Engineer: An arginine in a helix sits amid the site on this target, a Gp49 family protein from Roseibium. The binder is a nanobody.

Target: MRANEGEVDQMIEREIFHHYPGSTVVGCVLVTGFGYQAHGFSIAGDPDGFDLERGMEIARRNARCRLNGLEAYCRLKEKVEIR

Starting binder: QVQLVESGGGPVEAGGSLRLSCAASGRTLDDYDLAWFRQAPGKEREFLSVLYWSSGRTSIADSVKGRFTMSRDPAKITVYLQMNGLKPEDTAVYYCAARKVTGVYYGYRPKGYDDWGQGTQVTVSS

This is the structural model for those sequences.
Amino acid sequence: MRANEGEVDQMIEREIFHHYPGSTVVGCVLVTGFGYQAHGFSIAGDPDGFDLERGMEIARRNARCRLNGLEAYCRLKEKVEIR
Amino acid sequence: QVQLVESGGGPVEAGGSLRLSCAASGRTLDDYDLAWFRQAPGKEREFLSVLYWSSGRTSIADSVKGRFTMSRDPAKITVYLQMNGLKPEDTAVYYCAARKVTGVYYGYRPKGYDDWGQGTQVTVSS
């Protein structure tokens, strides 16, 4: 059973993006309603191929993947603790 | 690995149009970008367009902007290159390429793409 991706999206209250000046690095922080903050980054491997919108998409996707992993872990741990 | 098969090439008169297809298989494309390149004899492969499968957004090289358009059919797991106003200088082998998106991406360079089709020939006569 995969993590419920729609449920993770409902936890996100704010998205913060930052392009680091002079680089192709873009960062994303997803702020949840319960205090946790997940981050992700993207880099253009070729400077000529830098695309801010694409960098933001990848950084957000990577941050969101962190939330999905944590949610799945917590769900499994709850089932074990009931025993 | 993504398997890619191009089709739709052939001879066409100058000013004409063609639509190229690239059927993808072997994996889901949720984390992939798909691109069109071309290579004329004696030249390096030239980037034409990329489609980010996750969003469906595209980016087009300036050299063909306004004449070429990239699109997809998610049900057929296929991307297209619509080529209008074709010129003899568009004569080349056209390649479909794919890359898995991680945290590092490549926009315009062939080295950023891991999977390639065998290509389809487009020949534009005057």

How do they meet?

Analyst: Binder Asp33 pairs with that arginine, target Arg54, while CDR3 runs along the target's Ile43 strand and the following loop. Numbering is sequential along each chain, not antibody-specific. Structures and binding outcomes alike come from computation, not measurement.

Engineer: Assess whether p.Asp31Ala, p.Tyr52Gly and p.Val101Met damage binding.

Analyst: They do; predicted binding suffers badly, with no reliable pose. Binder Asp31's salt bridge to target Arg61 and Tyr52's cover over target Arg54 need side chains that are now gone.

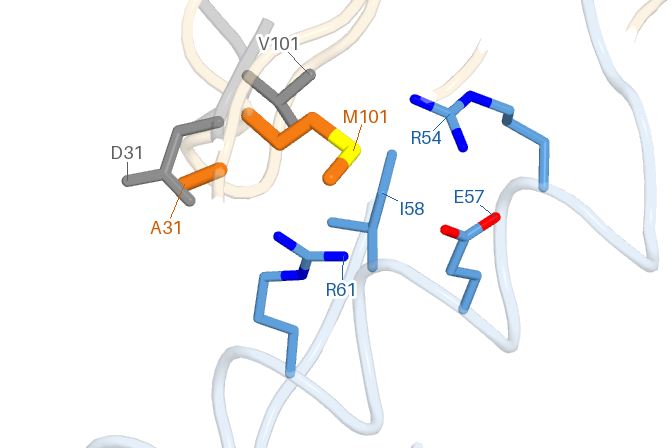
p.Val101Met and p.Asp31Ala near target Ile58 and Arg61, with old side chains gray, new ones orange and target residues blue. The close-ups each come from a single predicted structure, whose polar contacts are dashed; the text goes by what most predictions agree on, which may be fewer bonds.

Engineer: Does the p.Asp33Gln, p.Thr102Ile, p.Tyr108His variant lose affinity?

Analyst: Yes, predicted affinity drops sharply and placement becomes uncertain. Neutral glutamine cannot keep the salt bridge to target Arg54, one possible cause.

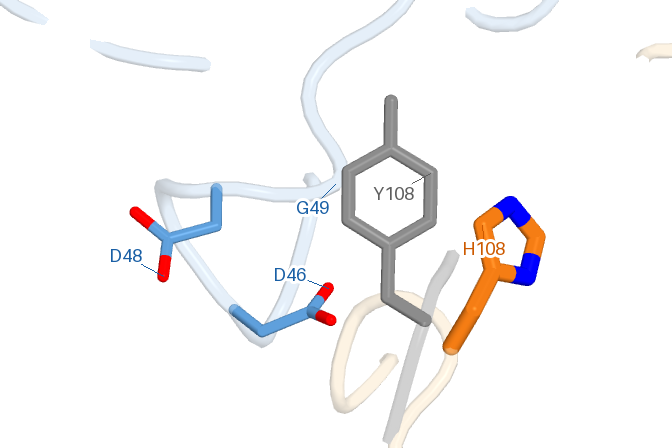
p.Tyr108His overlaid near target Asp48 and Gly49.

Engineer: With p.Asp33Gly, p.Arg57Thr, p.Gly107Asn and p.Tyr108Asp, would binding strengthen?

Analyst: No, it is predicted to weaken greatly, with no trustworthy pose. Charges pairing with target Arg54, Glu53 and Glu57 disappear, and an acid arrives near target Asp48.

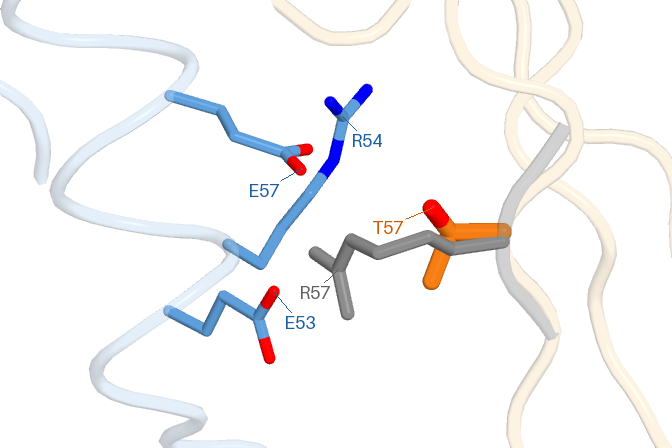
p.Arg57Thr overlaid near target Glu53 and Glu57.

Engineer: Could p.Gly103Lys, p.Gly107Pro and p.Tyr108Glu cost the binder grip?

Analyst: Yes, the modelled grip loosens drastically and docking is unclear. Both glycines make backbone hydrogen bonds, to target Ile43 and Asp46, which bulkier or stiffer residues may disturb.

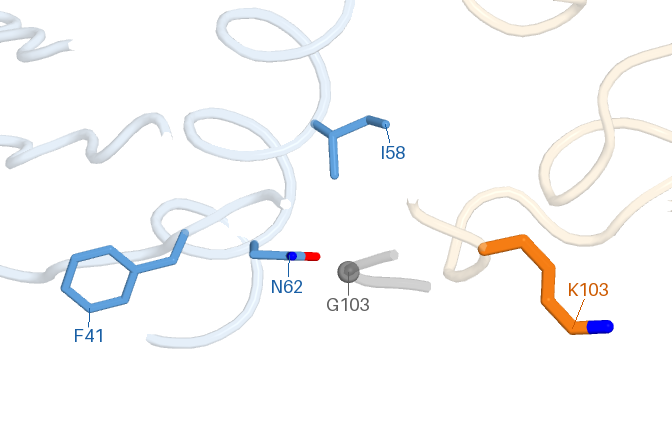
p.Gly103Lys overlaid near target Phe41, Ile58 and Asn62.

Engineer: Assess whether p.Ser54Tyr, p.Ser55Asn, p.Tyr105Trp and p.Tyr106Arg damage binding.

Analyst: They do, severely, and the prediction offers no firm pose. Binder Tyr105 nestles among target Ile43, Ala44, Arg54, Gly55 and Ile58, where tryptophan may be too large.

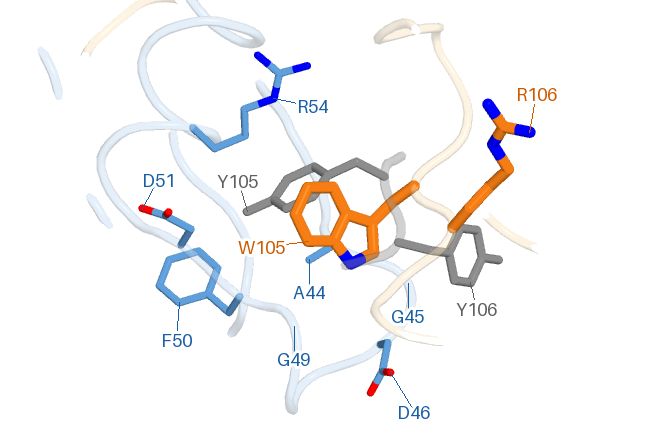
p.Tyr105Trp and p.Tyr106Arg near target Ala44, Asp46 and Arg54.

Engineer: Does the p.Tyr52His, p.Tyr106Lys, p.Gly107Ser variant lose affinity?

Analyst: Yes, much predicted affinity is lost, leaving the arrangement unresolved. Tyrosines resting on target Arg54 and on Gly45 and Asp46 go together, so blame is unclear.

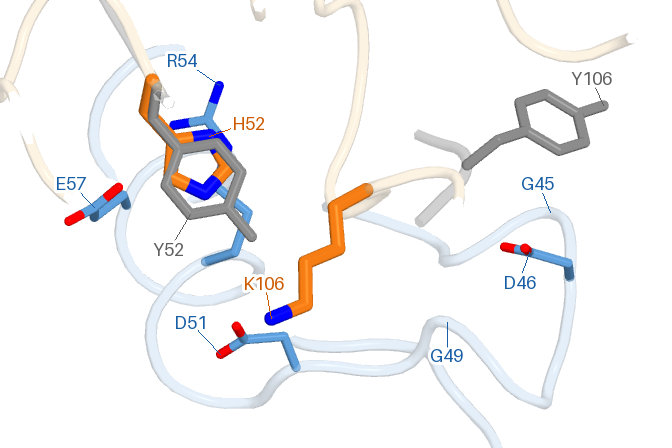
p.Tyr52His and p.Tyr106Lys overlaid near target Arg54 and Asp46.

Engineer: With p.Asp31Phe, p.Val104Met and p.Tyr108Arg, would binding strengthen?

Analyst: Yes, it is predicted to, making this the current lead. Binder Phe31 trades a salt bridge for packing against target Arg61 and Cys65, and Met104 settles onto target Ile43 and Gly45, which valine only grazes. That nonpolar contact plausibly outweighs position 108 losing its hold on target Asp48 and Gly49.

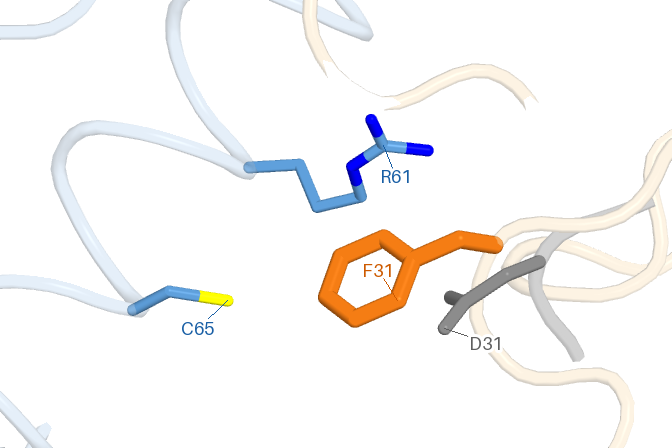
p.Asp31Phe beside target Arg61 and Cys65.

Engineer: Could p.Phe31Asp, p.Thr102Val and p.Met104Val cost grip?

Analyst: Yes, the computed grip loosens. The salt bridge to target Arg61 returns and position 102 keeps its backbone bonds, but packing on target Cys65 and Gly45 goes, again suggesting that the larger nonpolar residues help.

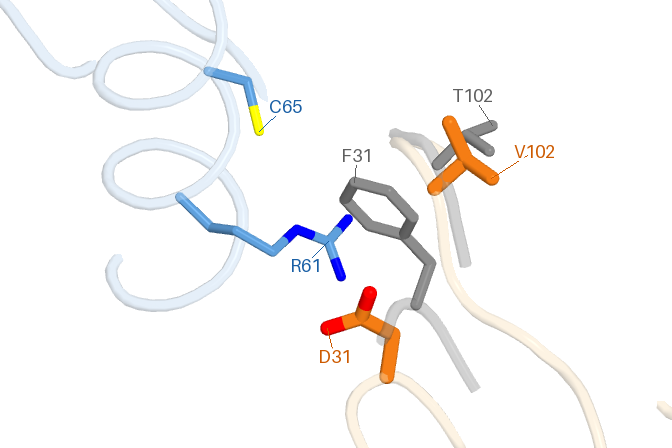
p.Thr102Val and p.Phe31Asp near target Arg61 and Cys65.

Engineer: Assess whether p.Asp30Leu, p.Phe31Tyr and p.Tyr52Ile damage binding.

Analyst: They do; predicted binding suffers. Binder Ile52 touches target Arg54 and Glu57, but Leu30 finds no partner, Tyr31 misses target Cys65, and binder Arg99 approaches target Arg54, probably repelling it.

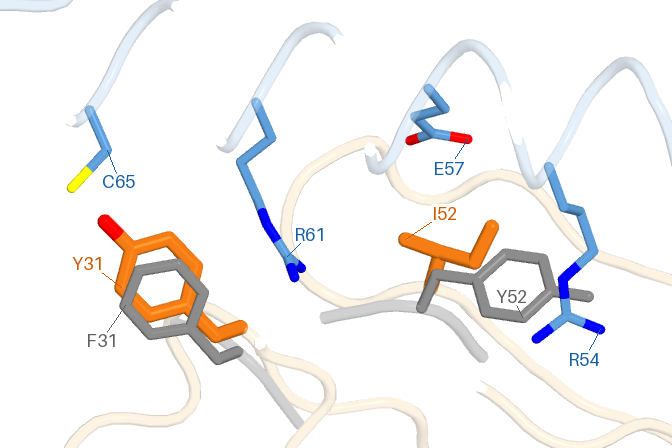
p.Phe31Tyr and p.Tyr52Ile near target Arg54, Glu57, Arg61 and Cys65.

Engineer: Does the p.Asp33Tyr, p.Arg57Lys, p.Tyr105His variant lose affinity?

Analyst: Yes, the predicted loss is large, with no dependable pose. The acid facing target Arg54 goes again, and histidine may underfill the tyrosine's niche.

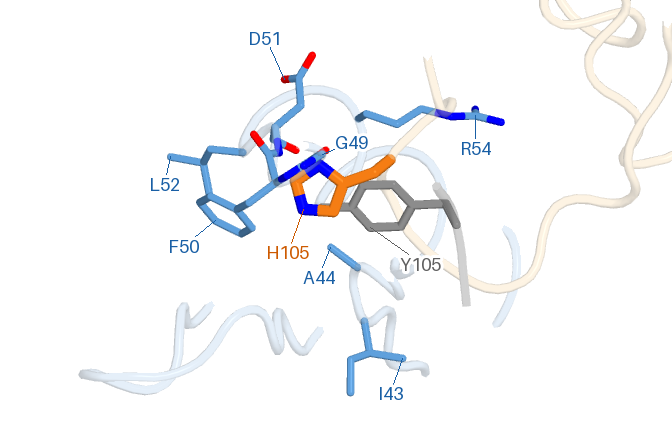
p.Tyr105His overlaid near target Ile43, Asp51 and Arg54.

Engineer: With p.Ser54Asp, p.Met104Gln and p.Tyr105Leu, would binding strengthen?

Analyst: Yes, modelled binding strengthens, and this becomes the current lead. The pose shifts, with binder Leu105 keeping only target Ile43. Binder Asp54 forms a salt bridge to target Arg54, despite target Glu57 nearby. Binder Gln104 lies against target Phe41 and takes over Gly103's backbone bond to target Ile43, while binder Phe31 leaves target Cys65 and gains Arg54 and Ile58. No single mutation can claim the gain.

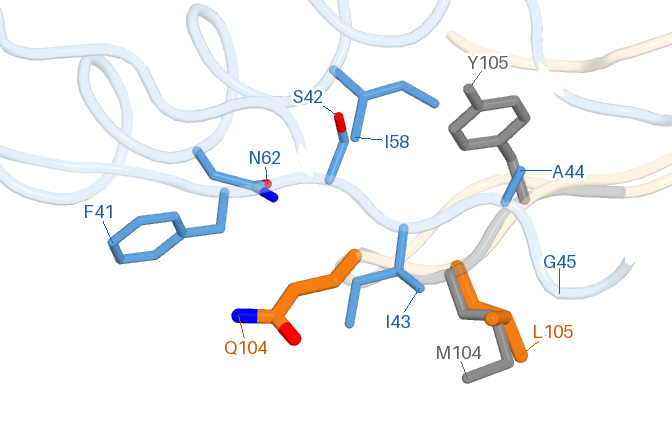
p.Tyr105Leu and p.Met104Gln near target Phe41 and Ile43.

Engineer: Could p.Ser55Trp, p.Arg57Val, p.Gly107Leu and p.Arg109Pro cost grip?

Analyst: Yes, the predicted grip loosens greatly and no pose convinces. Valine cannot replace binder Arg57's salt bridges to target Asp51, Glu53 and Glu57.

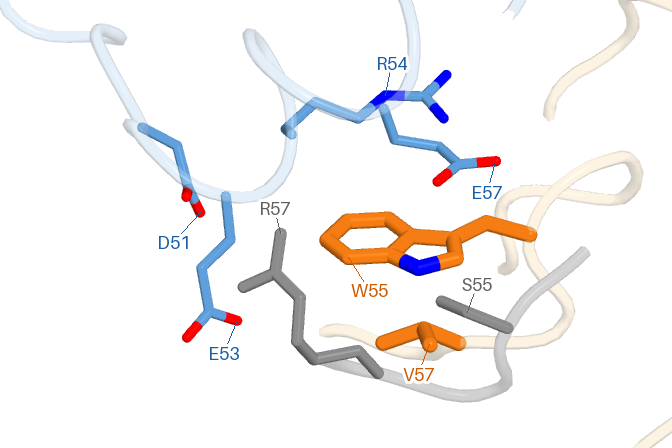
p.Ser55Trp and p.Arg57Val near target Asp51, Glu53 and Glu57.

Engineer: Assess whether p.Asp54Gln, p.Thr102Gln and p.Arg108Tyr damage binding.

Analyst: They do; computed binding suffers heavily and placement is doubtful. The new charge pair with target Arg54 goes, as does binder Arg108, which now hydrogen-bonds to the acidic loop at target Asp46 and Asp48.

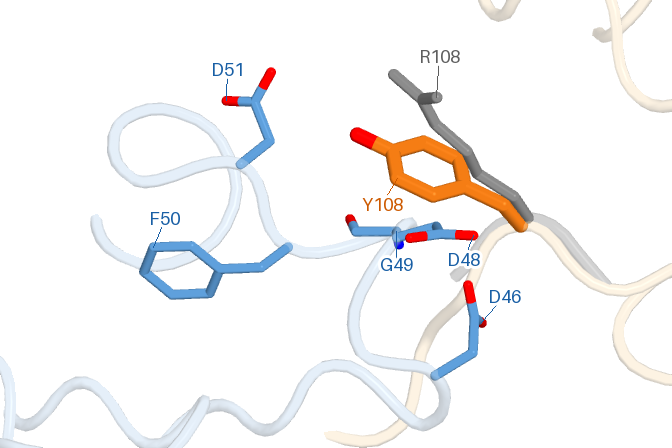
p.Arg108Tyr overlaid near target Asp46, Asp48 and Gly49.

Engineer: Does the p.Phe31Leu, p.Tyr52Leu, p.Ser59Arg variant lose affinity?

Analyst: Yes, predicted affinity falls steeply, without a credible pose. Both replaced rings lie against target Arg54, and leucine may cover its flat, charged end poorly.

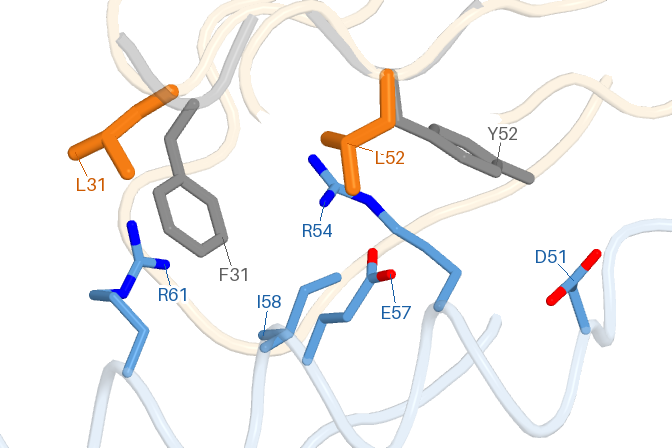
p.Phe31Leu and p.Tyr52Leu overlaid near target Arg54, Ile58 and Arg61.

Engineer: With p.Asp54Glu, p.Ser59Arg, p.Thr102Asp and p.Leu105Tyr, would binding strengthen?

Analyst: Yes, predicted binding strengthens, giving a new current lead. Binder Arg59 reaches what serine hardly can, pairing with target Asp51 and Glu53. Target Asp51 also gains a hydrogen bond from binder Tyr52, while losing binder Arg57. Contacts at binder positions 54, 102 and 105 stay similar, so Arg59 is the likeliest contributor, though not isolated.

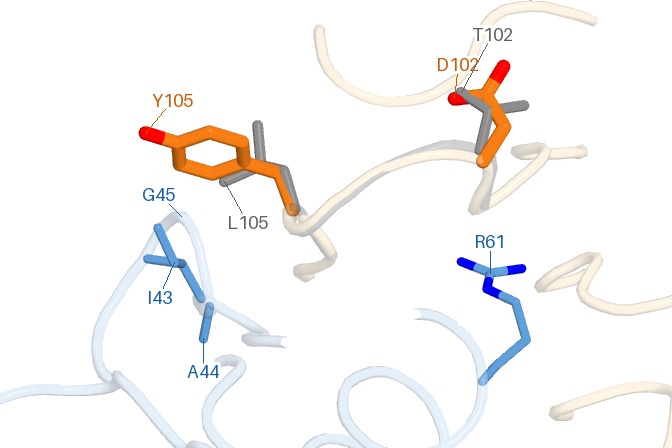
p.Leu105Tyr and p.Thr102Asp near target Ile43 and Arg61.

Engineer: Could p.Phe31Leu, p.Tyr105Arg, p.Tyr106Phe and p.Arg109Gly cost grip?

Analyst: Yes, the modelled grip slackens drastically and the pose is uncertain. Binder Tyr106 now fills the niche Tyr105 holds in the starting design, and phenylalanine lacks the hydroxyl for bonding to target Asp51's backbone. The other mutations may matter too.

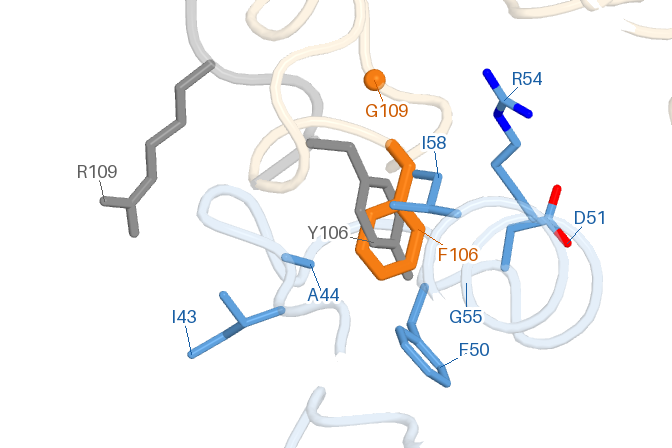
p.Tyr106Phe and p.Arg109Gly, with target Ile43, Asp51 and Arg54.

Engineer: Assess whether p.Arg59Gly, p.Tyr106Ser, p.Gly107Pro and p.Arg108Gln damage binding.

Analyst: They do; predicted binding suffers greatly and the pose moves. Binder Ser106 vacates the niche, and Gly59 loses target Asp51 and Glu53. Binder Pro107 and Gln108 touch target Gly49, apparently poor compensation.

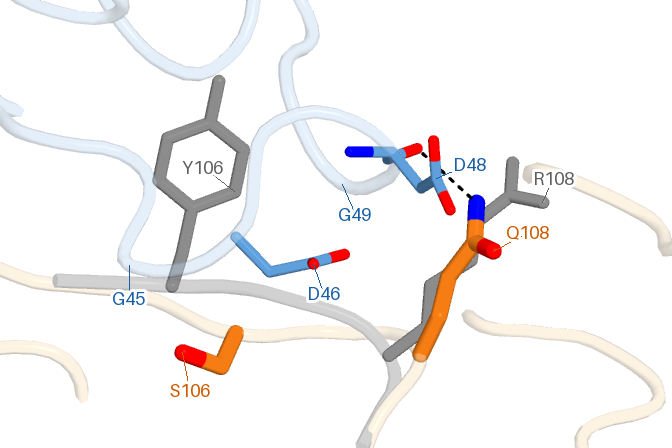
p.Tyr106Ser and p.Arg108Gln near target Asp46 and Asp48, with the old binder laid onto the new pose.

Engineer: Does the p.Arg57Pro, p.Gly103Trp, p.Tyr105Gly variant lose affinity?

Analyst: Yes, the computed loss is large. Binder Pro57 abandons target Glu53 and Glu57, Trp103 forfeits backbone bonds to target Arg61 and Asn62, and Gly105 merely brushes target Ile43. Binder Tyr106 also loses its backbone bond to that isoleucine.

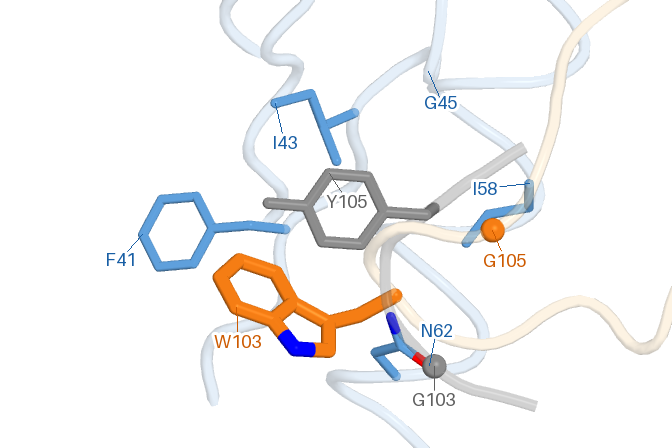
p.Gly103Trp and p.Tyr105Gly near target Phe41, Ile43 and Asn62.

Engineer: With p.Phe31Ile, p.Tyr52Asp and p.Gln104Trp, would binding strengthen?

Analyst: No, it is predicted to weaken sharply, with no settled pose. Both rings on target Arg54 go, an acid lands near target Asp51, and tryptophan may crowd the target strand.

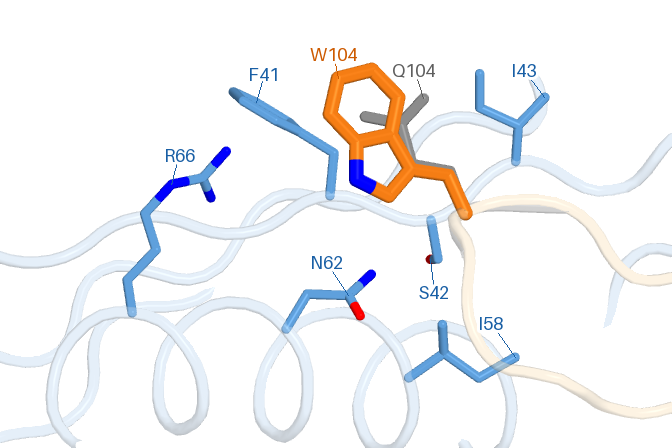
p.Gln104Trp near target Phe41 and Ile43.

Engineer: Which design comes out best?

Analyst: The current lead, carrying p.Asp31Phe, p.Ser54Glu, p.Ser59Arg, p.Thr102Asp, p.Val104Gln and p.Tyr108Arg. Its modelled interface is confident, and its predicted binding is far better than the starting binder's.

Final binder: QVQLVESGGGPVEAGGSLRLSCAASGRTLDFYDLAWFRQAPGKEREFLSVLYWESGRTRIADSVKGRFTMSRDPAKITVYLQMNGLKPEDTAVYYCAARKVDGQYYGRRPKGYDDWGQGTQVTVSS

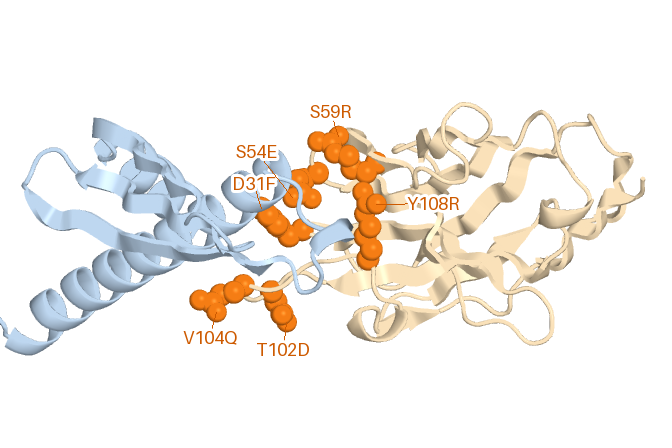
The final complex, target pale blue and binder pale orange, with side chains that differ from the start as orange spheres.

Engineer: What does this target want from a binder?

Analyst: The predictions favor surrounding target Arg54 with acids at binder positions 33 and 54 and rings at 31 and 52. Arginines at binder 57 and 59 suit target Asp51, Glu53 and Glu57, and those at 108 and 109 meet the acidic loop. In CDR3, they favor glycine at 103, Gln104 bonding to the target strand through its backbone, and a tyrosine, finally Tyr106, between that strand and the helix. Position 105 tolerates leucine or tyrosine in the shifted pose.

Since mutations come in groups, each preference is an inference. The predictions argue against removing those charges, shrinking the rings at 31, 52 or 106, enlarging the glycines at 103 and 107, or putting an acid at 108.